# Shaping a helical minibinder for an acyl-CoA thioester hydrolase

An arginine, with a long flexible stem and a positively charged tip, sits on a loop of our target, an acyl-CoA thioester hydrolase from Bacteroidota. That loop, a second loop and the neighboring strands form the site for an 85-residue minibinder.

Target sequence: MKDYAFEIEMKVRDYECDLQGVVNNSNYQHYMEHARHEFLETTGTSFSALHDQGIDVMVSRIDISYKHSLRGSDRFVVQVAYQREGIKLVFFEDIYKLPENILCAKGRIEAICLQNGKLTRGELFETIFINKIEKKQE

Starting binder: NRAAIRAVEEAVEAGIAIIMEALKDPNLSPSQRQQLIDLLVEKGEELFDILHDLEENGADPGDAMAEVLDIIDEITADVKRIMSQ

Modelled complex:
Amino acid sequence: MKDYAFEIEMKVRDYECDLQGVVNNSNYQHYMEHARHEFLETTGTSFSALHDQGIDVMVSRIDISYKHSLRGSDRFVVQVAYQREGIKLVFFEDIYKLPENILCAKGRIEAICLQNGKLTRGELFETIFINKIEKKQE
Amino acid sequence: NRAAIRAVEEAVEAGIAIIMEALKDPNLSPSQRQQLIDLLVEKGEELFDILHDLEENGADPGDAMAEVLDIIDEITADVKRIMSQ
């Protein structure tokens, strides 16, 4: 994983687990989604605010590799990195169990940008993330 | 040649619109929807690359239009195949 731009700590809730006490795989996407929303909000906007302006980010593909199970009450971080690949916004989101920093999941989320219902190259996000990326690169 | 460049731009938009219109169908299965999204990303990137070369790298508008029309034919065939599943 390349350097990350953002991280957020979370804790597993009991209802996220199956009968064996292990987090259901579908909830890893929810953790990653929450982290993405929080990351964007550090730039002064939100997916909700962008939607109100006619700008929608649509996830086109999610690839998740599951490495180590999270269990009830585990604390973990989601580390978020971002880049552009052509017309795609790509988020790399890795999950580490605390305090041991055990890699639990690696995520690659691809999204595209619609403006007023029309596909765009997503160039708006170069501006939105520029200050965040510059801070992390230094 | 601004008129020729504009014609290519309009063709690109038309090609993308074919996929976008298919995505509006309320009866799409989850599989059909995902295949249309995958197609949109793939073909959208190809079409936008043609526009980039035309606008920034001096590509010939006639050649660009031929490429775009070929891609539109591919889009039409792929959408028809996906919608018939």

At the start, the binder's second helix supplies most of the interface, reaching from target Ser60 to that arginine, Arg121. Every mutation below is in the binder, and each variant is compared with the best design so far. All structures and changes in binding are computed predictions, not experimental observations.

## Trial 1

Problem: Binder Glu13, in the first helix, has no consistent target contact. What does glutamate 13 to lysine do?

Solution: Predicted binding is weaker, and the variant cannot be placed reliably on the target. Repulsion from nearby target Lys118 is one possible cause.

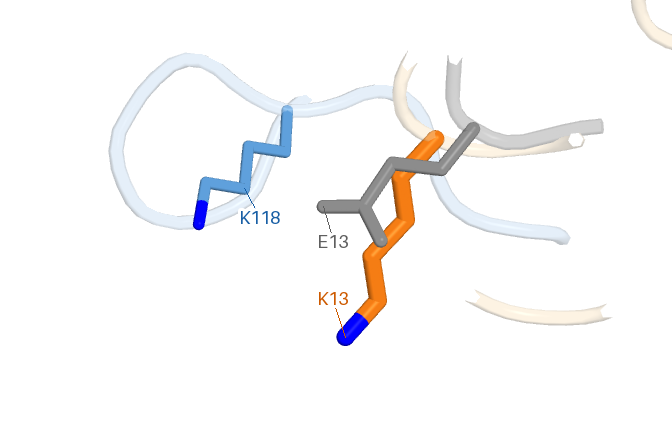
Glutamate 13 to lysine near target Lys118, with the old side chain gray, the new one orange and the target blue. The close-ups each come from a single predicted structure, whose polar contacts are dashed; the discussion ignores those that don't recur across predictions.

## Trial 2

Problem: Binder Glu45, in the second helix, rests against target Ile87. How does glutamate 45 to glutamine fare?

Solution: It is predicted to be highly advantageous and is kept. Gln45 meets target Gly86 and hydrogen-bonds to the Ile87 backbone. Target Arg121 gains packing from binder Leu51 and a salt bridge from Glu55, but loses its hydrogen bond to the binder's Phe48 backbone. A neutral amide, able to donate hydrogen bonds, probably suits the Ile87 loop better than a charge.

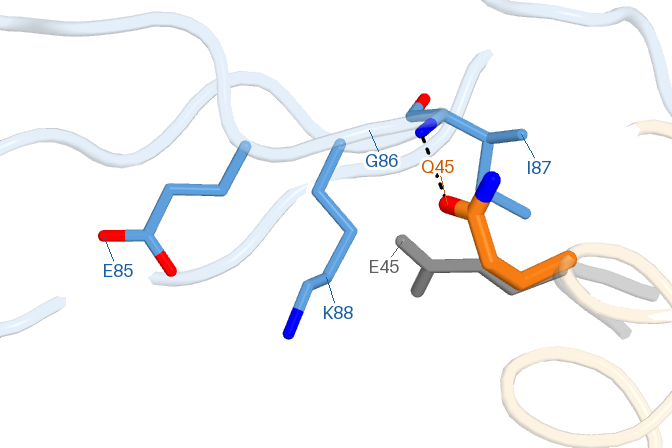
Glutamate 45 to glutamine beside target Glu85, Gly86, Ile87 and Lys88.

## Trial 3

Problem: Binder Ile37, in the second helix, lies against Ser60 on a target strand. What about isoleucine 37 to serine?

Solution: This variant is expected to be a much weaker binder. Ser37 only grazes Ser60, and packing shifts around target Ile112 and Leu114. Serine may offer too little hydrophobic bulk or helix support.

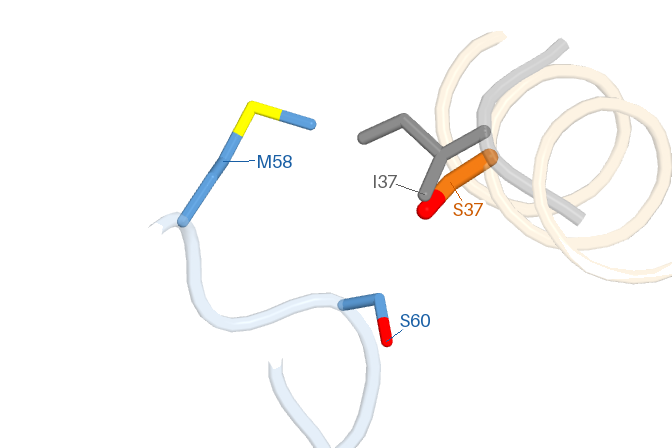
Isoleucine 37 to serine near target Met58 and Ser60.

## Trial 4

Problem: Binder Phe48, in the second helix, touches target Ile87, Leu119, Thr120 and Arg121. What follows from phenylalanine 48 to leucine?

Solution: Predicted binding is far weaker. Leu48 misses Ile87, and Arg121 loses binder Leu51 and Glu55 while gaining a salt bridge to Asp49. The larger ring seems necessary to span both target loops.

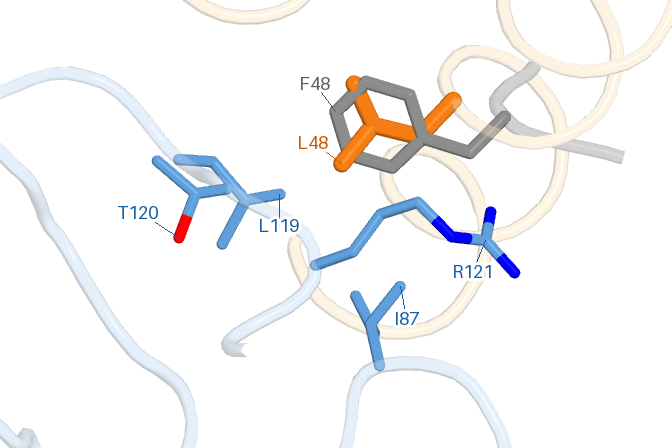
Phenylalanine 48 to leucine among target Ile87, Leu119, Thr120 and Arg121.

## Trial 5

Problem: Binder Ile16, in the first helix, leans on target Leu119. How does isoleucine 16 to leucine compare?

Solution: Predicted binding is stronger, so Leu16 carries forward. It still touches Leu119, while binder Gln45 slips off target Gly86. The contacts do not explain the gain, though leucine's greater preference for helices might.

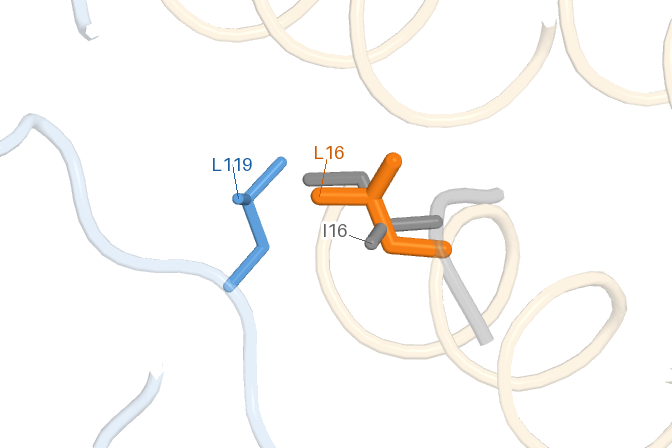
Isoleucine 16 to leucine beside target Leu119.

## Trial 6

Problem: Binder Thr76, in the third helix, has no lasting target contact. What does threonine 76 to serine do?

Solution: The mutation is predicted to be tolerated, with binding essentially unchanged, and is not adopted. Ser76 also stays off the target, which probably explains the result.

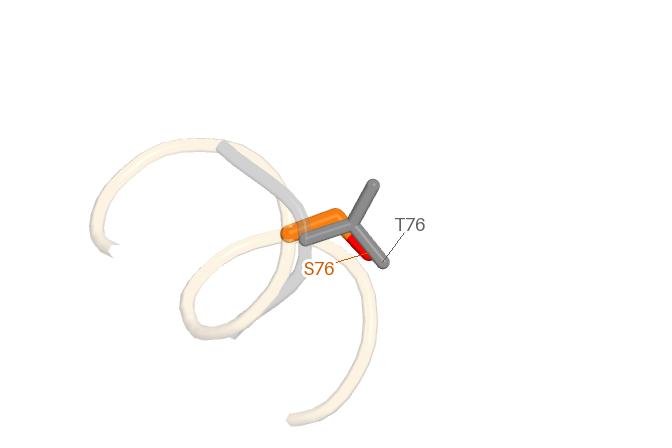
Threonine 76 to serine, with no target residue close enough to draw.

## Trial 7

Problem: Binder Leu16 touches target Leu119, and binder Phe48 spans both loops. What happens with leucine 16 to serine plus phenylalanine 48 to tyrosine?

Solution: The pair is predicted to be damaging. Both positions keep their partners, and Tyr48 adds a hydrogen bond to the Leu119 backbone. Burying polar groups may cost more than that bond repays, but neither mutation can be blamed alone.

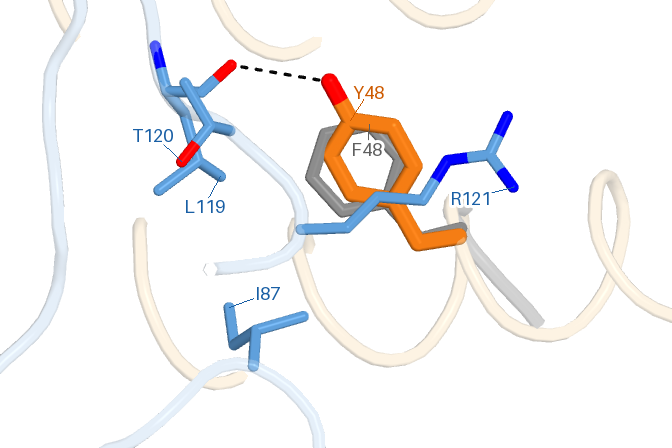
Phenylalanine 48 to tyrosine among target Ile87, Leu119, Thr120 and Arg121.

## Trial 8

Problem: In the best design so far, binder Glu13 now lies against target Lys118 and forms a salt bridge with it. What about glutamate 13 to isoleucine?

Solution: A much weaker binder is expected. Ile13 finds no stable target partner. Together with the lysine result, this suggests that negative charge matters here.

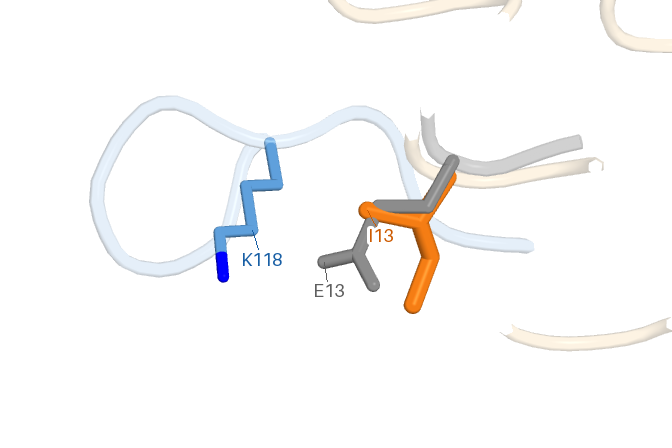
Glutamate 13 to isoleucine near target Lys118.

## Trial 9

Problem: Binder Ile37 contacts target Met58 and Ser60, while binder Leu69, in the third helix, has no regular target partner. How do isoleucine 37 to leucine and leucine 69 to glutamate fare together?

Solution: They are predicted to be advantageous, and both are kept. Leu37 merely brushes target Met58, Val59 and Ser60, Glu69 stays off the interface, and binder Asp38 gains a salt bridge to target Arg61. That bridge may help, but neither mutation can take the credit alone.

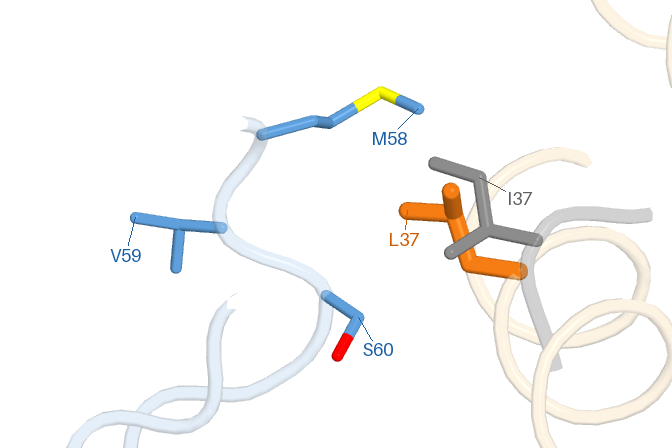
Isoleucine 37 to leucine near target Met58, Val59 and Ser60.

## Trial 10

Problem: Binder Gln45 currently touches target Gly86 and hydrogen-bonds to the Ile87 backbone. What does glutamine 45 to aspartate do?

Solution: Predicted binding is much weaker. Asp45 keeps a backbone hydrogen bond and rests on Ile87, but binder Val41 leaves target Ile112, and binder Leu51 and Glu55 leave Arg121. The bond alone is apparently not enough when the side chain is short and charged.

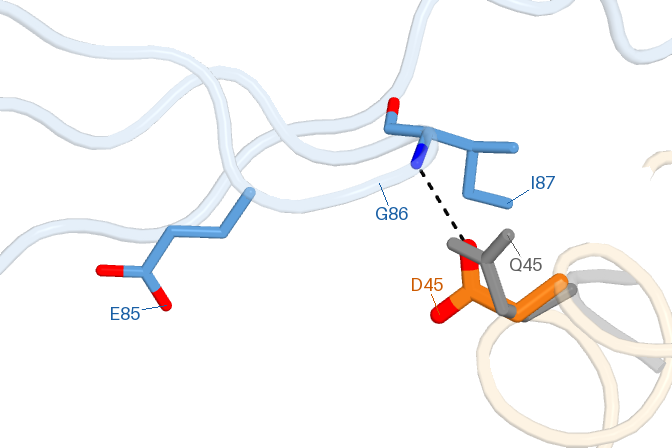
Glutamine 45 to aspartate beside target Glu85, Gly86 and Ile87.

## Trial 11

Problem: Starting again from binder Gln45 against target Gly86 and Ile87, how does glutamine 45 to leucine compare?

Solution: It is predicted to be severely damaging. Leu45 touches both residues without the hydrogen bond, and binder Val41 loses target Ile112. Being neutral seems insufficient without a polar group for the backbone.

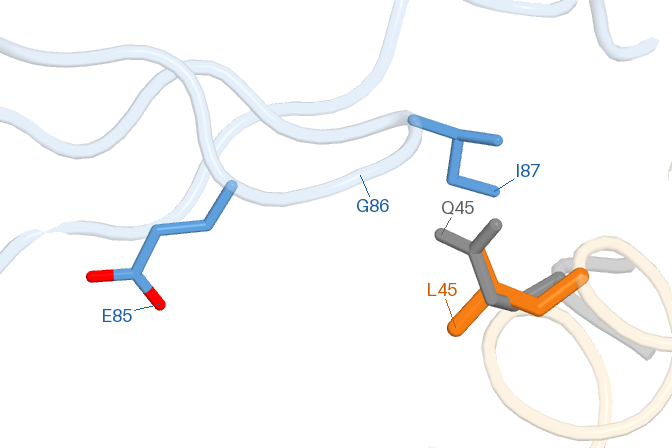
Glutamine 45 to leucine beside target Glu85, Gly86 and Ile87.

## Trial 12

Problem: Binder Leu16 sits against target Leu119. What follows from leucine 16 to lysine?

Solution: The variant is expected to be a weaker binder. Lys16 keeps the contact and hydrogen-bonds to the Leu119 backbone, but binder Glu13 loses target Lys118, and binder Leu51 loses Arg121. Another positive charge may unsettle this already positive loop.

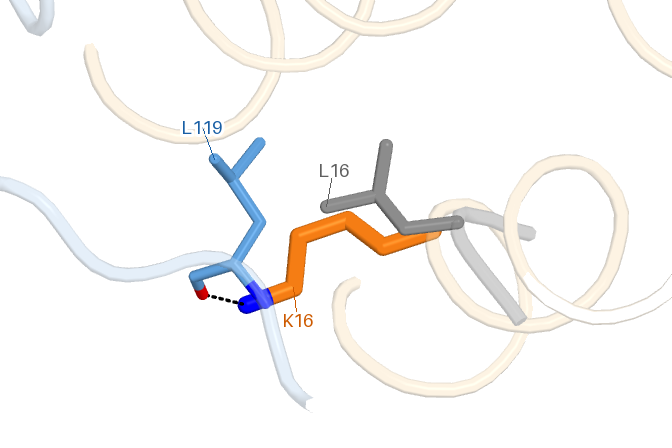
Leucine 16 to lysine beside target Leu119.

## Trial 13

Problem: Binder Phe48 lies among target Ile87, Leu119, Thr120 and Arg121. What about phenylalanine 48 to lysine?

Solution: Predicted binding is far weaker, and no trustworthy bound arrangement emerges. A flexible cation is probably a poor substitute for a ring between hydrophobic residues and an arginine.

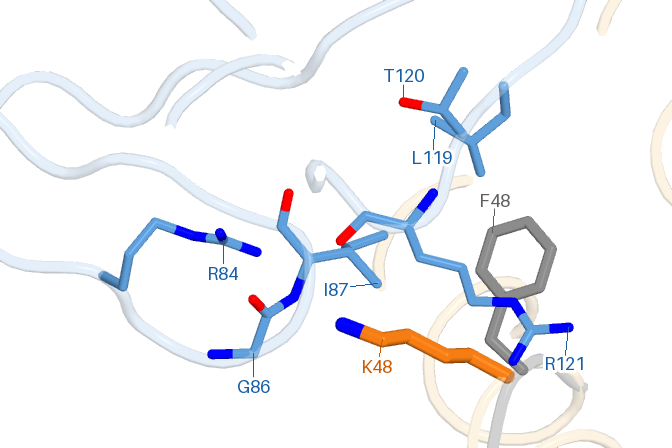
Phenylalanine 48 to lysine, overlaid on the earlier design's pose, with target Arg84, Gly86, Ile87, Leu119, Thr120 and Arg121.

## Trial 14

Problem: Binder Glu55, late in the second helix, forms a salt bridge with target Arg121. How does glutamate 55 to tryptophan fare?

Solution: The mutation is predicted to be very damaging. Trp55 only skims Arg121, and binder Leu51 loses that residue too. Charge pairing probably holds the arginine in a way the bulky ring does not.

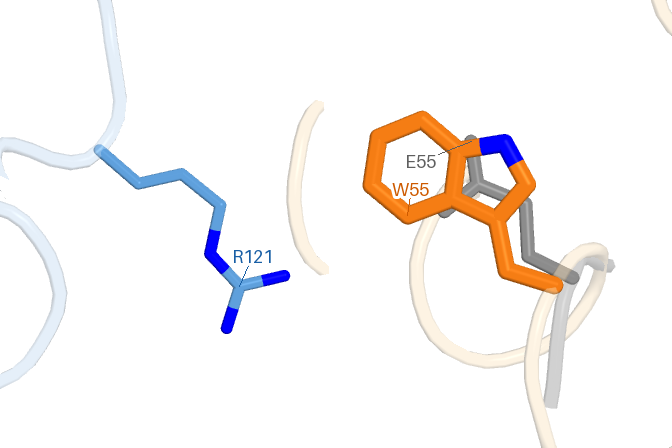
Glutamate 55 to tryptophan near target Arg121.

## Trial 15

Problem: Binder Gln45 still meets target Gly86 and the Ile87 backbone. What does glutamine 45 to glutamate, the starting residue, do in this newer setting?

Solution: Weaker binding is predicted. Glu45 rests on Ile87 without the hydrogen bond, and binder Val41 and Leu51 lose target Ile112 and Arg121, respectively. Since the two side chains are similar in size, the amide likely makes the difference.

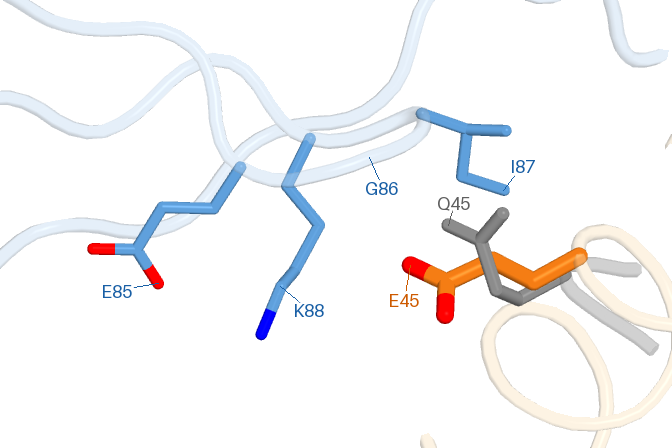
Glutamine 45 to glutamate beside target Glu85, Gly86, Ile87 and Lys88.

## Trial 16

Problem: In the binder's second helix, Asp38 pairs with target Arg61 and Leu51 lies against target Arg121. What happens with aspartate 38 to tyrosine plus leucine 51 to glutamine?

Solution: This is expected to be a much weaker binder. Tyr38 has no persistent target contact, and Gln51 hardly reaches Arg121. The lost salt bridge, the lost packing or both could be responsible.

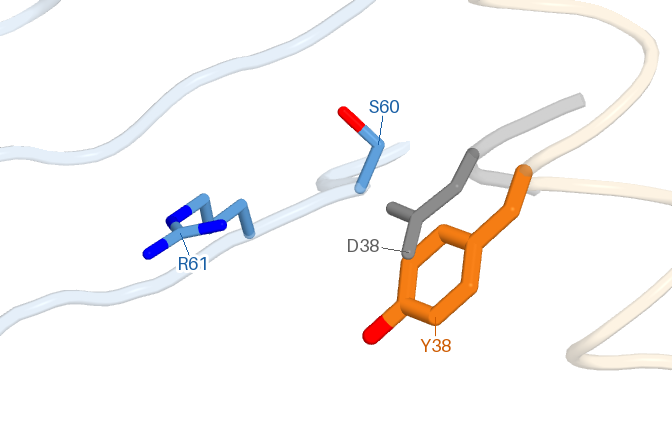
Aspartate 38 to tyrosine near target Ser60 and Arg61.

## The best design overall

The design from trial 9 ranks highest, with predicted binding far stronger than at the start and a confidently modelled interface. It carries isoleucine 16 to leucine, isoleucine 37 to leucine, glutamate 45 to glutamine and leucine 69 to glutamate.

Final binder: NRAAIRAVEEAVEAGLAIIMEALKDPNLSPSQRQQLLDLLVEKGQELFDILHDLEENGADPGDAMAEVEDIIDEITADVKRIMSQ

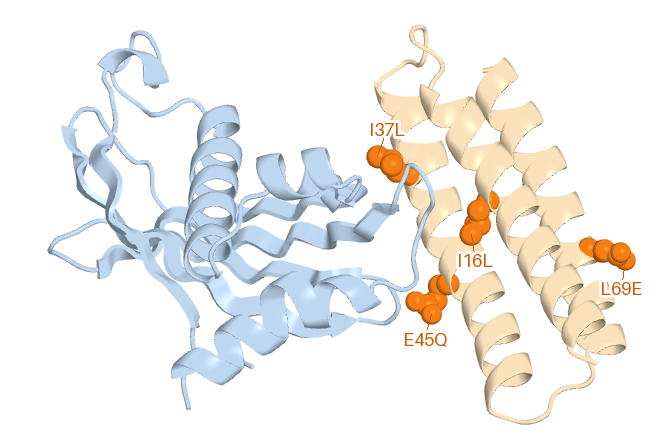
The final complex, with the target pale blue, the binder pale orange and side chains that differ from the start as orange spheres.

## What this target wants

The predictions favor a binder that engages both target loops. Binder Phe48 spans them with a nonpolar ring, and Gln45 offers a neutral amide to the backbone of target Ile87. Leucine or lysine at 48 is disfavored, as is an acid or leucine at 45.

Hydrophobic side chains fill out the modelled interface: binder Leu16 and Leu40 on target Leu119, Met20 on target Leu114, Val41 on target Lys88 and Ile112, and Leu51 on target Arg121. Leucine is preferred to isoleucine or lysine at binder position 16, and a sizeable aliphatic residue to serine at 37. Nearby, binder Gln34 hydrogen-bonds to the backbone of target Ser60.

The predictions also favor acids facing the target's positive charges: binder Glu13 for Lys118, Glu55 for Arg121 and, less certainly, Asp38 for Arg61. They argue against replacing those acids, or trading hydrophobic bulk for a polar group just to gain a hydrogen bond.